Nanobody mutations against a Streptomyces response regulator transcription factor

The target is a response regulator transcription factor from Streptomyces, or possibly one domain of it: MSQPTPEAEGEATAAPRPLTPRQRALLLLVAAGGTNASIGRALGIQPATVAGRLGLIYDWLGVPDRASALAFAIYRGEITPADLGRIYGDR

The starting binder is a nanobody, numbered sequentially rather than by an antibody scheme: QVQLQESGGGLVQPGGSLTLSCAASGYTSFILTMGWFRQAPGKENEGVAAISFIEDTTTYADSVKGRFTISRDNAKDTVYLRMNSLKPEDTAIYYCASKTISIRNFEPYPYWGQGTQVTVSS

Predicted starting complex, target first:
Amino acid sequence: MSQPTPEAEGEATAAPRPLTPRQRALLLLVAAGGTNASIGRALGIQPATVAGRLGLIYDWLGVPDRASALAFAIYRGEITPADLGRIYGDR
Amino acid sequence: QVQLQESGGGLVQPGGSLTLSCAASGYTSFILTMGWFRQAPGKENEGVAAISFIEDTTTYADSVKGRFTISRDNAKDTVYLRMNSLKPEDTAIYYCASKTISIRNFEPYPYWGQGTQVTVSS
């Protein structure tokens, strides 16, 4: 998947493949306010590794950054208001 | 919130083996790490082994490397601690603990089981 985004023609949301558990956990840590450094500490990996993995998620989803990746995951229902509630409490 | 239940403790002779289990329930999809800690009478709690649910990596205290193995059942939210070549010094209450995804990181392991006793004695 290192070539230009595969099959981004008009139905980017037509790829219903779910995020892997690792990918979902990474986006949940982003939703919790994690930086690459703090996520790296939480997972026991280097910040550069976090950045690389997030980049693969962006490429796979066809989005440019962490905010859009999180928004798209919420839009697809892979991260739910209940998940966010467990992270943030009643805000 | 996550609940943890240990099992498998008991009395074993030096050089023997024992396997502990820890079953997690509740919001287990938020688990990042599960680990084993132990506390001997009159001593401080110490980390023994941990396994990342995200990275599938393991860590061990130096005192148990080569003798203990932590593993998980991928189909279940259960971790195991296989303890070989047990020594009297391994006698302790063993606790399972879990780290989860949270906006608050003040506590490395917010969830703990009740503990299971391991006694190594002839």

All structures and binding effects here are computed predictions; none has been measured.

Q: Following I54V, how does the binder compare with the parent sequence, the best design so far?

A: It is predicted to bind comparably, so the parent stays. The binder's I54, in CDR2, rests against target R22, A25 and L43, with a backbone hydrogen bond to R22. Valine, a carbon shorter, loses the bond but touches the same residues, which apparently suffices.

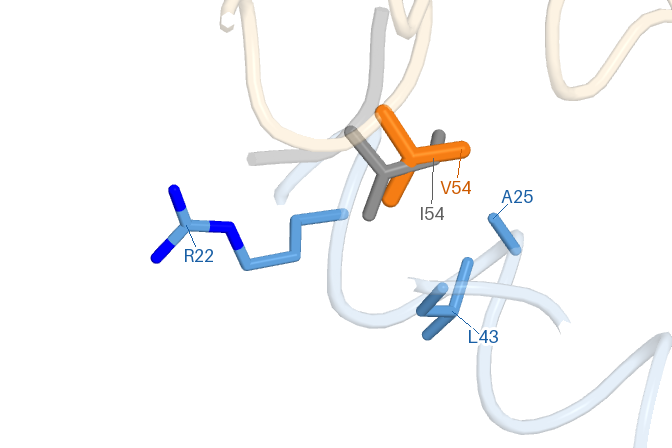
I54V beside target R22, A25 and L43, with the old side chain gray, the new one orange and target residues blue. Throughout, dashed lines are the polar contacts of just the one model drawn; the text goes by what most predictions agree on, which may be fewer bonds.

Q: What is your verdict on L32Y/P108K: a help, a hindrance, or neither?

A: A help to predicted binding, and this variant becomes the parent. In CDR1, L32 lies against target L29, whereas the larger tyrosine reaches target A42 and L43, a nonpolar surface suited to a ring. Binder position 108, in CDR3, makes no lasting contact as proline or lysine, but its neighbor E107 now meets target S38. The mutations arrive together, so neither can claim the credit.

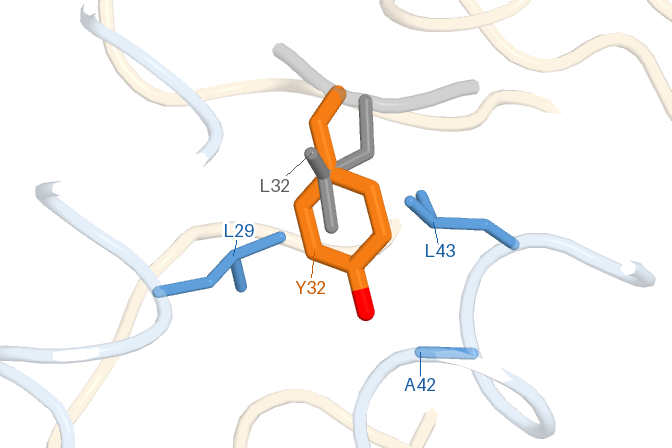
L32Y, with target L29, A42 and L43.

Q: Does F30N reduce the binder's affinity for the target?

A: No, predicted affinity seems steady, and the parent is kept. F30 in CDR1 spreads across target L28, D83, R86 and I87, while the small, polar asparagine retains only R86. The contacts do not explain why losing so much packing costs so little.

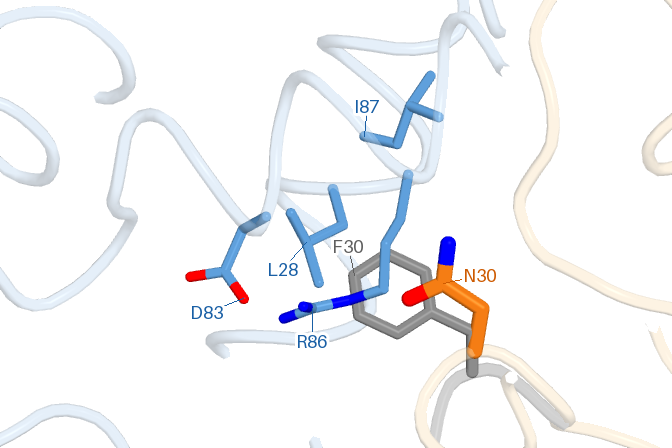
F30N, with target L28, D83, R86 and I87.

Q: Give a verdict on I54V in the current parent: tighter, looser, or the same binding?

A: The same, as modelled, and isoleucine stays. This time both residues make the backbone hydrogen bond to target R22. Valine keeps target L43 but lets go of A25, suggesting again that this nonpolar spot tolerates a slightly shorter side chain.

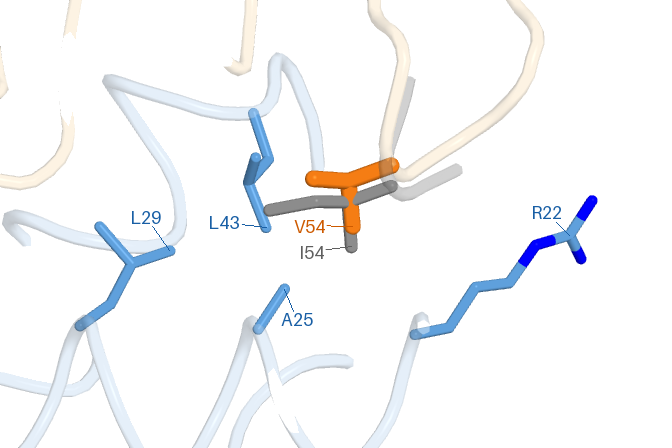
I54V, with target R22, A25, L29 and L43.

Q: True or false: compared with the parent sequence, S102R changes binding very little.

A: True, by the prediction, so it is not adopted. S102 in CDR3 only grazes target A32, I87 and D90. Arginine could in principle pair with that aspartate, but it merely brushes A32 and I87 and forms no salt bridge.

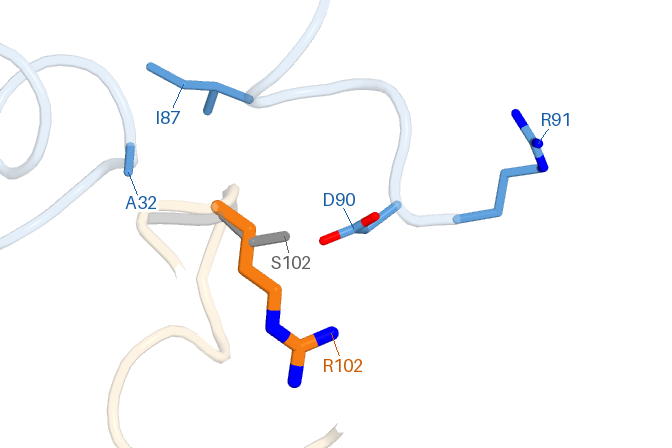
S102R, with target A32, I87, D90 and R91.

Q: Is I103L bad news for binding?

A: No, it is predicted to be neither good nor bad, and the parent stands. I103 in CDR3 nestles against target A32, I87 and Y88, and its backbone hydrogen bonds to that of I87. Leucine keeps the bond and trades packing on I87 for target R91, plausibly an even exchange between similar side chains.

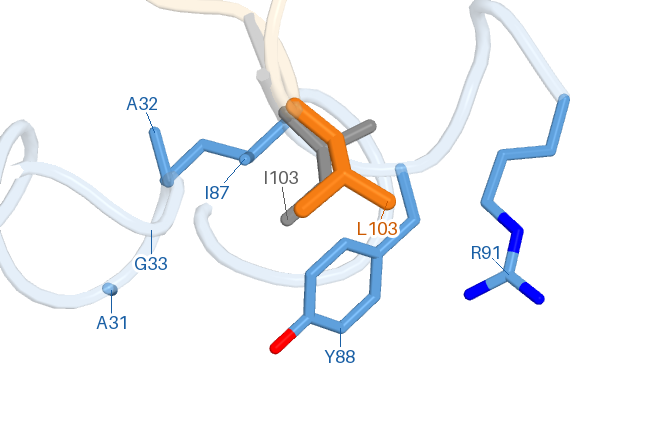
I103L, with target A31, A32, G33, I87, Y88 and R91.

Q: How does Y27F/S102A compare with the parent sequence?

A: Computed binding is comparable, and neither mutation is kept. Each removes a hydroxyl. In CDR1, phenylalanine leans on target R86 just as Y27 does, while alanine at binder position 102 skims target A32 and I87 and loses serine's faint touch on D90. Neither hydroxyl appears to matter much here.

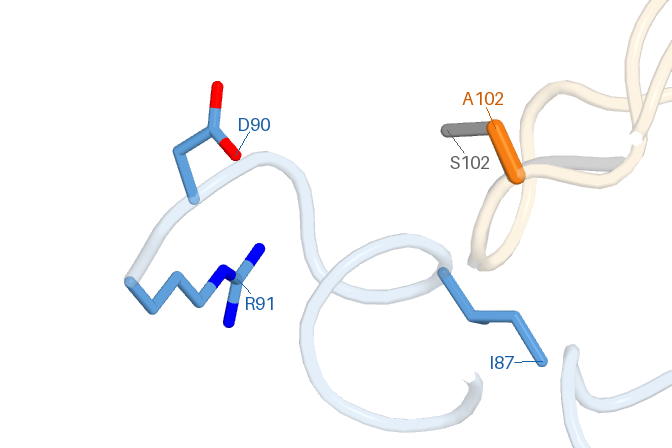
S102A, with target I87, D90 and R91.

Q: Would you call F106D a help, a hindrance, or neither?

A: A hindrance to predicted binding, so it is dropped. F106 in CDR3 covers a largely nonpolar patch of target L29, A32, G34, S38, I39 and A42. Aspartate, short and costly to strip of water, holds none of it. The neighbors suffer too: binder I103 and R104 lose their backbone hydrogen bonds to target I87 and A32 respectively, and E107 leaves target S38. The ring may anchor this whole stretch of loop.

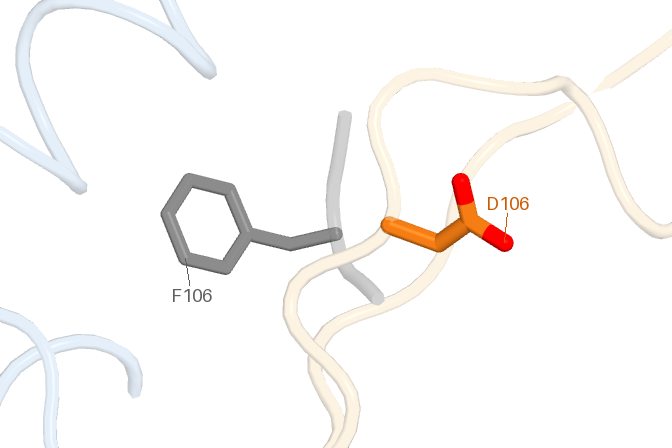
F106D, with the old binder laid onto the new pose and no target residue near enough to draw.

Q: Does F106R lower affinity for the target?

A: Yes, predicted affinity falls sharply, and the parent is retained. No reliable bound arrangement emerges, so there are no new contacts to read. Arginine has ample length, but its charged tip is presumably a poor match for the greasy surface around target L29, I39 and A42.

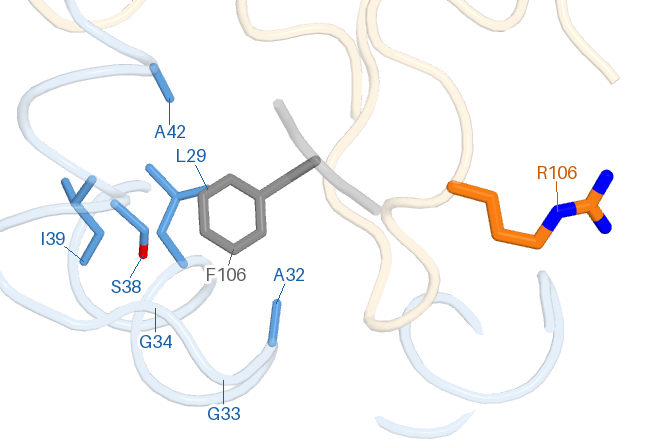
F106R laid onto the earlier design's pose, with target L29, A32, G33, G34, S38, I39 and A42.

Q: With F106L, is binding tighter, looser, or the same?

A: Looser, as computed, and phenylalanine stays. Leucine is hydrophobic, yet of the whole patch under F106 it reaches only target L29, and binder R104 again loses its backbone bond to target A32. Being nonpolar seems insufficient; the breadth of a flat ring probably matters as well.

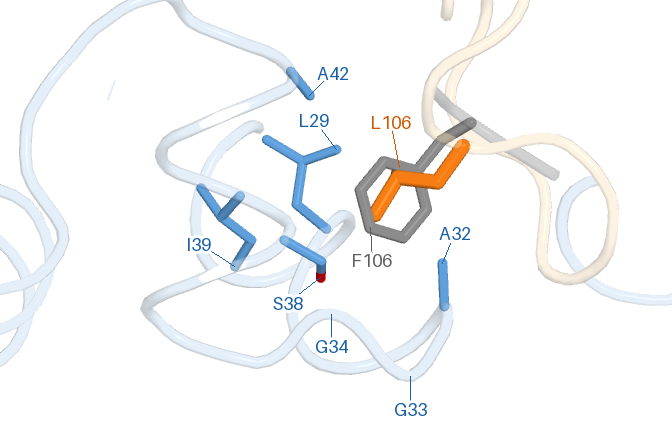
F106L, with target L29, A32, G33, G34, S38, I39 and A42.

Q: True or false: T57V/F106Y leaves binding nearly unchanged.

A: False; predicted binding deteriorates, and both mutations are discarded. In CDR2, T57 just brushes target L43, and valine adds only light touches on G44 and I45. Tyrosine at binder position 106 keeps most of phenylalanine's patch and hydrogen bonds to target S38, but loses I39, while binder E107 comes away from target R41. The hydroxyl may shift the ring out of its best seat, though a cost from T57V cannot be excluded.

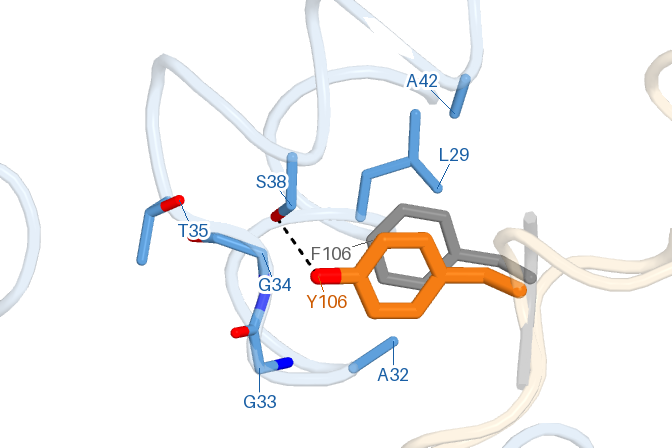
F106Y, with target L29, A32, G33, G34, T35, S38 and A42.

Q: May I ask whether I54V/E55R is bad news for the binder?

A: Yes, very bad news for predicted binding, and the parent is unchanged. There, I54 contacts target R22, A25 and L43, while its CDR2 neighbor E55 lies against target I45 and forms a salt bridge with R53. The variant has no trustworthy bound structure. Since I54V alone is tolerated, suspicion falls on E55R, which would replace an attraction with a positive charge near target R53 and R22.

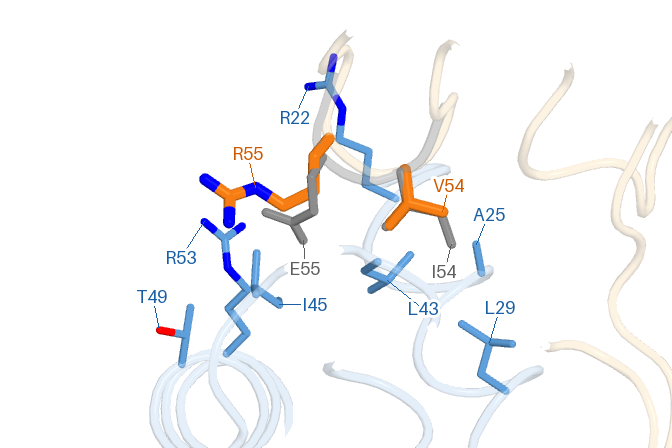
I54V/E55R, with target R22, A25, L29, L43, I45, T49 and R53.

Q: After I103R, how does binding compare with that of the parent sequence?

A: It is modelled as comparable, so isoleucine remains. Arginine preserves the backbone bond to target I87 and the packing against I87 and Y88. It gives up target A32, as does the backbone bond from binder R104, and meets target R91 despite their like charges. The bond to I87, shared by isoleucine, leucine and arginine, may matter more than the side chain.

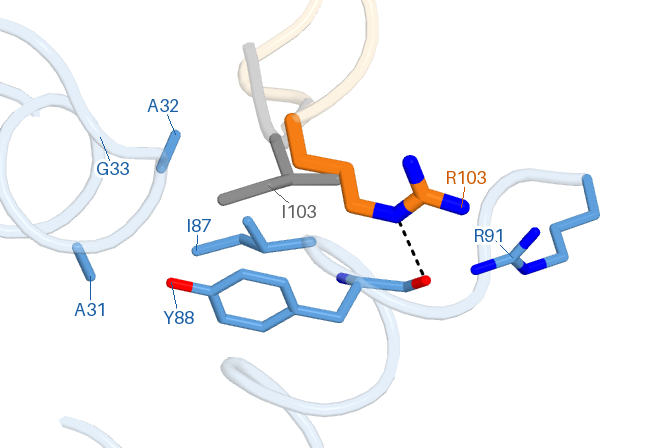
I103R, with target A31, A32, G33, I87, Y88 and R91.

Q: Your verdict on F106N: help, hindrance, or neither?

A: A predicted hindrance, and it is set aside. Asparagine finds no stable hold on the phenylalanine's patch, binder R104 loses its backbone bond to target A32, and E107 parts from target S38. Asparagine is neutral, so charge alone is unlikely to explain the losses at this position. The missing nonpolar ring is the likelier cause.

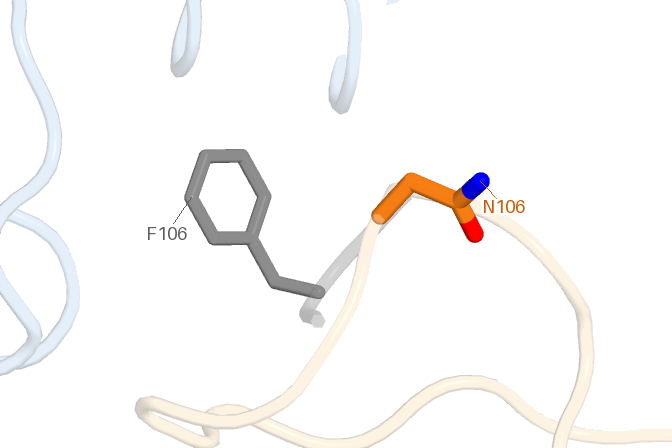
F106N, with the old binder laid onto the new pose and no target residue within drawing range.

Q: Does Y32N/N105R reduce affinity?

A: Yes, expected affinity drops greatly, and the parent is kept. The binder's Y32 normally covers target A42 and L43, while N105 in CDR3 has no regular partner. No credible complex is found for the variant. A small polar residue may leave that nonpolar surface uncovered, or arginine may disturb the loop beside binder F106; the pair cannot tell us which.

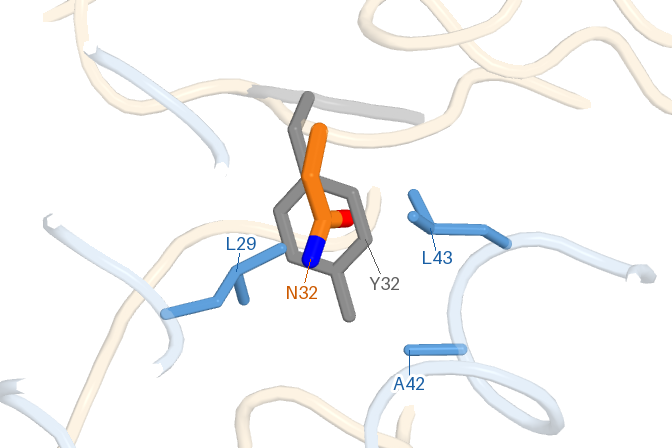
Y32N, with target L29, A42 and L43.

Q: Give a verdict on Y32F: tighter, looser, or the same?

A: Tighter, in the prediction, and this becomes the parent sequence. Phenylalanine keeps tyrosine's contacts with target A42 and L43 and adds L29. Without the hydroxyl, the ring can plausibly settle more fully among these nonpolar helix residues.

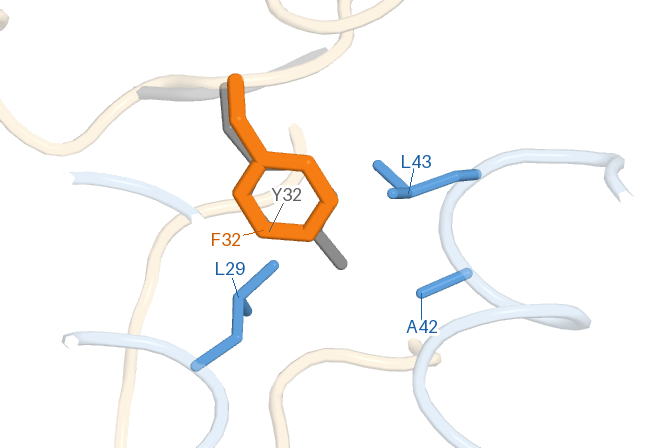
Y32F, with target L29, A42 and L43.

Q: True or false: P110N makes very little difference to binding.

A: False; computed binding improves, and P110N is carried forward. Neither proline nor asparagine at this CDR3 position has a persistent contact with the target, and binder I103 actually loses its packing against target A32 and I87. The contacts do not account for the gain. Removing proline's backbone constraint might help the loop settle, but that is conjecture.

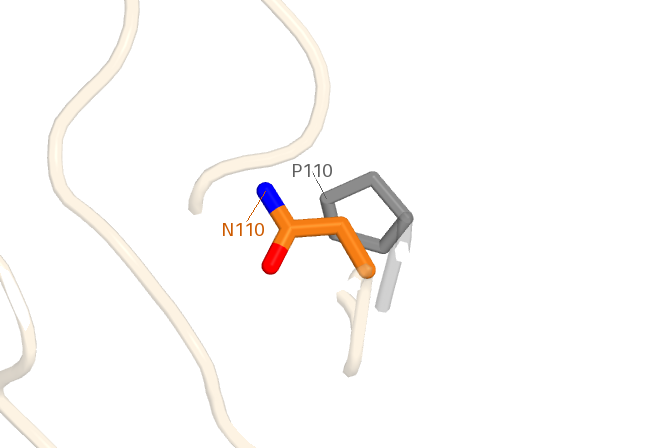
P110N, with no target residue close enough to draw.

Q: Is S102G bad news for binding?

A: No, neither good nor bad as predicted, and serine stays. Serine lightly touches target A32 and I87; glycine does likewise and also skims D90, while binder R104 gains contact with target R91. With arginine and alanine also tolerated, this side chain appears to contribute little.

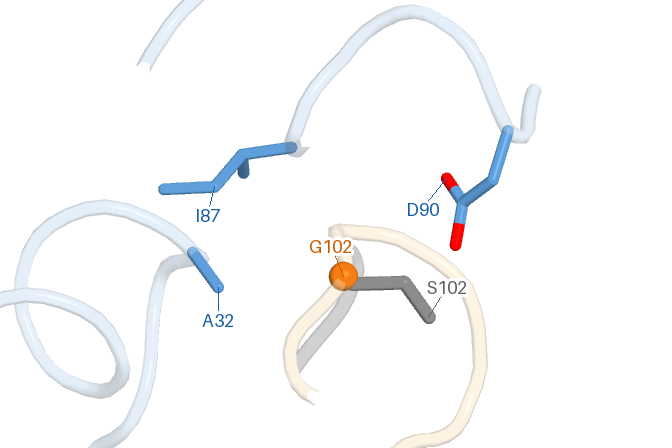
S102G, with target A32, I87 and D90.

Q: Following F32L, how does the binder compare with the parent sequence?

A: It is predicted to bind comparably, so phenylalanine is retained. Leucine keeps target L29 but gives up A42 and L43. Elsewhere, binder I54 loses target A25 and L26, while I103 regains I87. That may partly compensate, although the contacts do not fully explain the tie. A ring here seems dispensable in this parent, which warns against crediting the earlier L32Y/P108K gain to tyrosine alone.

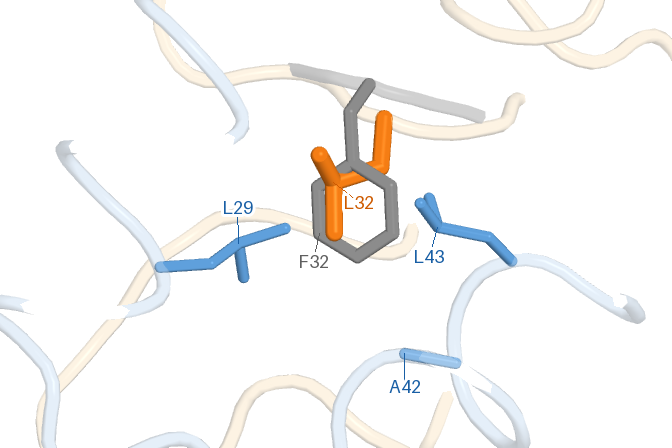
F32L, with target L29, A42 and L43.

The best design overall carries L32F/P108K/P110N and is predicted to bind far better than the start, with moderate confidence in its modelled interface: QVQLQESGGGLVQPGGSLTLSCAASGYTSFIFTMGWFRQAPGKENEGVAAISFIEDTTTYADSVKGRFTISRDNAKDTVYLRMNSLKPEDTAIYYCASKTISIRNFEKYNYWGQGTQVTVSS

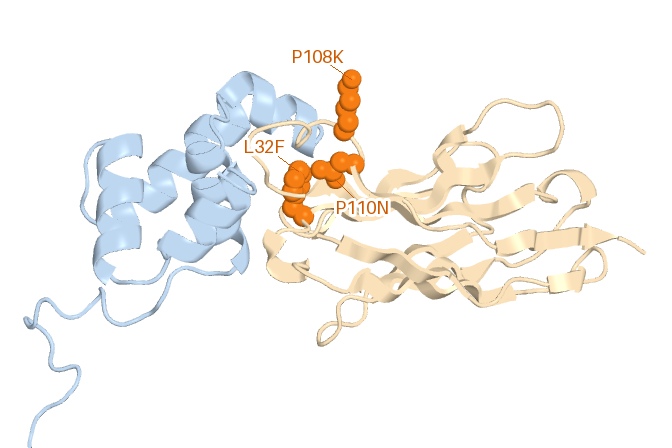
The whole final complex, with the target pale blue, the binder pale orange and side chains that differ from the start as orange spheres.

So what does this target want from a binder? The predictions chiefly favor nonpolar cover for its helices. The clearest preference is phenylalanine at binder position 106, over target L29, A32, G34, S38, I39 and A42. Charged, small polar and aliphatic replacements all fare worse, as does tyrosine when paired with T57V. At binder position 32, facing target L29, A42 and L43, phenylalanine beats tyrosine and leucine is comparable to phenylalanine. Binder I54, where valine also serves, and the untested I101 extend this nonpolar cover around target A25.

Around that core, the predictions favor an acidic binder residue at 55, opposite target R53, and a backbone at 103 placed to hydrogen bond with target I87. In the final model, binder E107 also forms a salt bridge with target R41, and K99 bonds to the backbone of target A42, though neither is tested by mutation. Binder positions 27, 30, 102 and 103 accept the side chains tried. Away from direct contact, asparagine is favored over proline at 110, and K108 is retained without separate evidence.

The changes to avoid, going by these predictions, are replacing F106, reversing the charge at 55, and pairing a small polar residue at 32 with arginine at 105.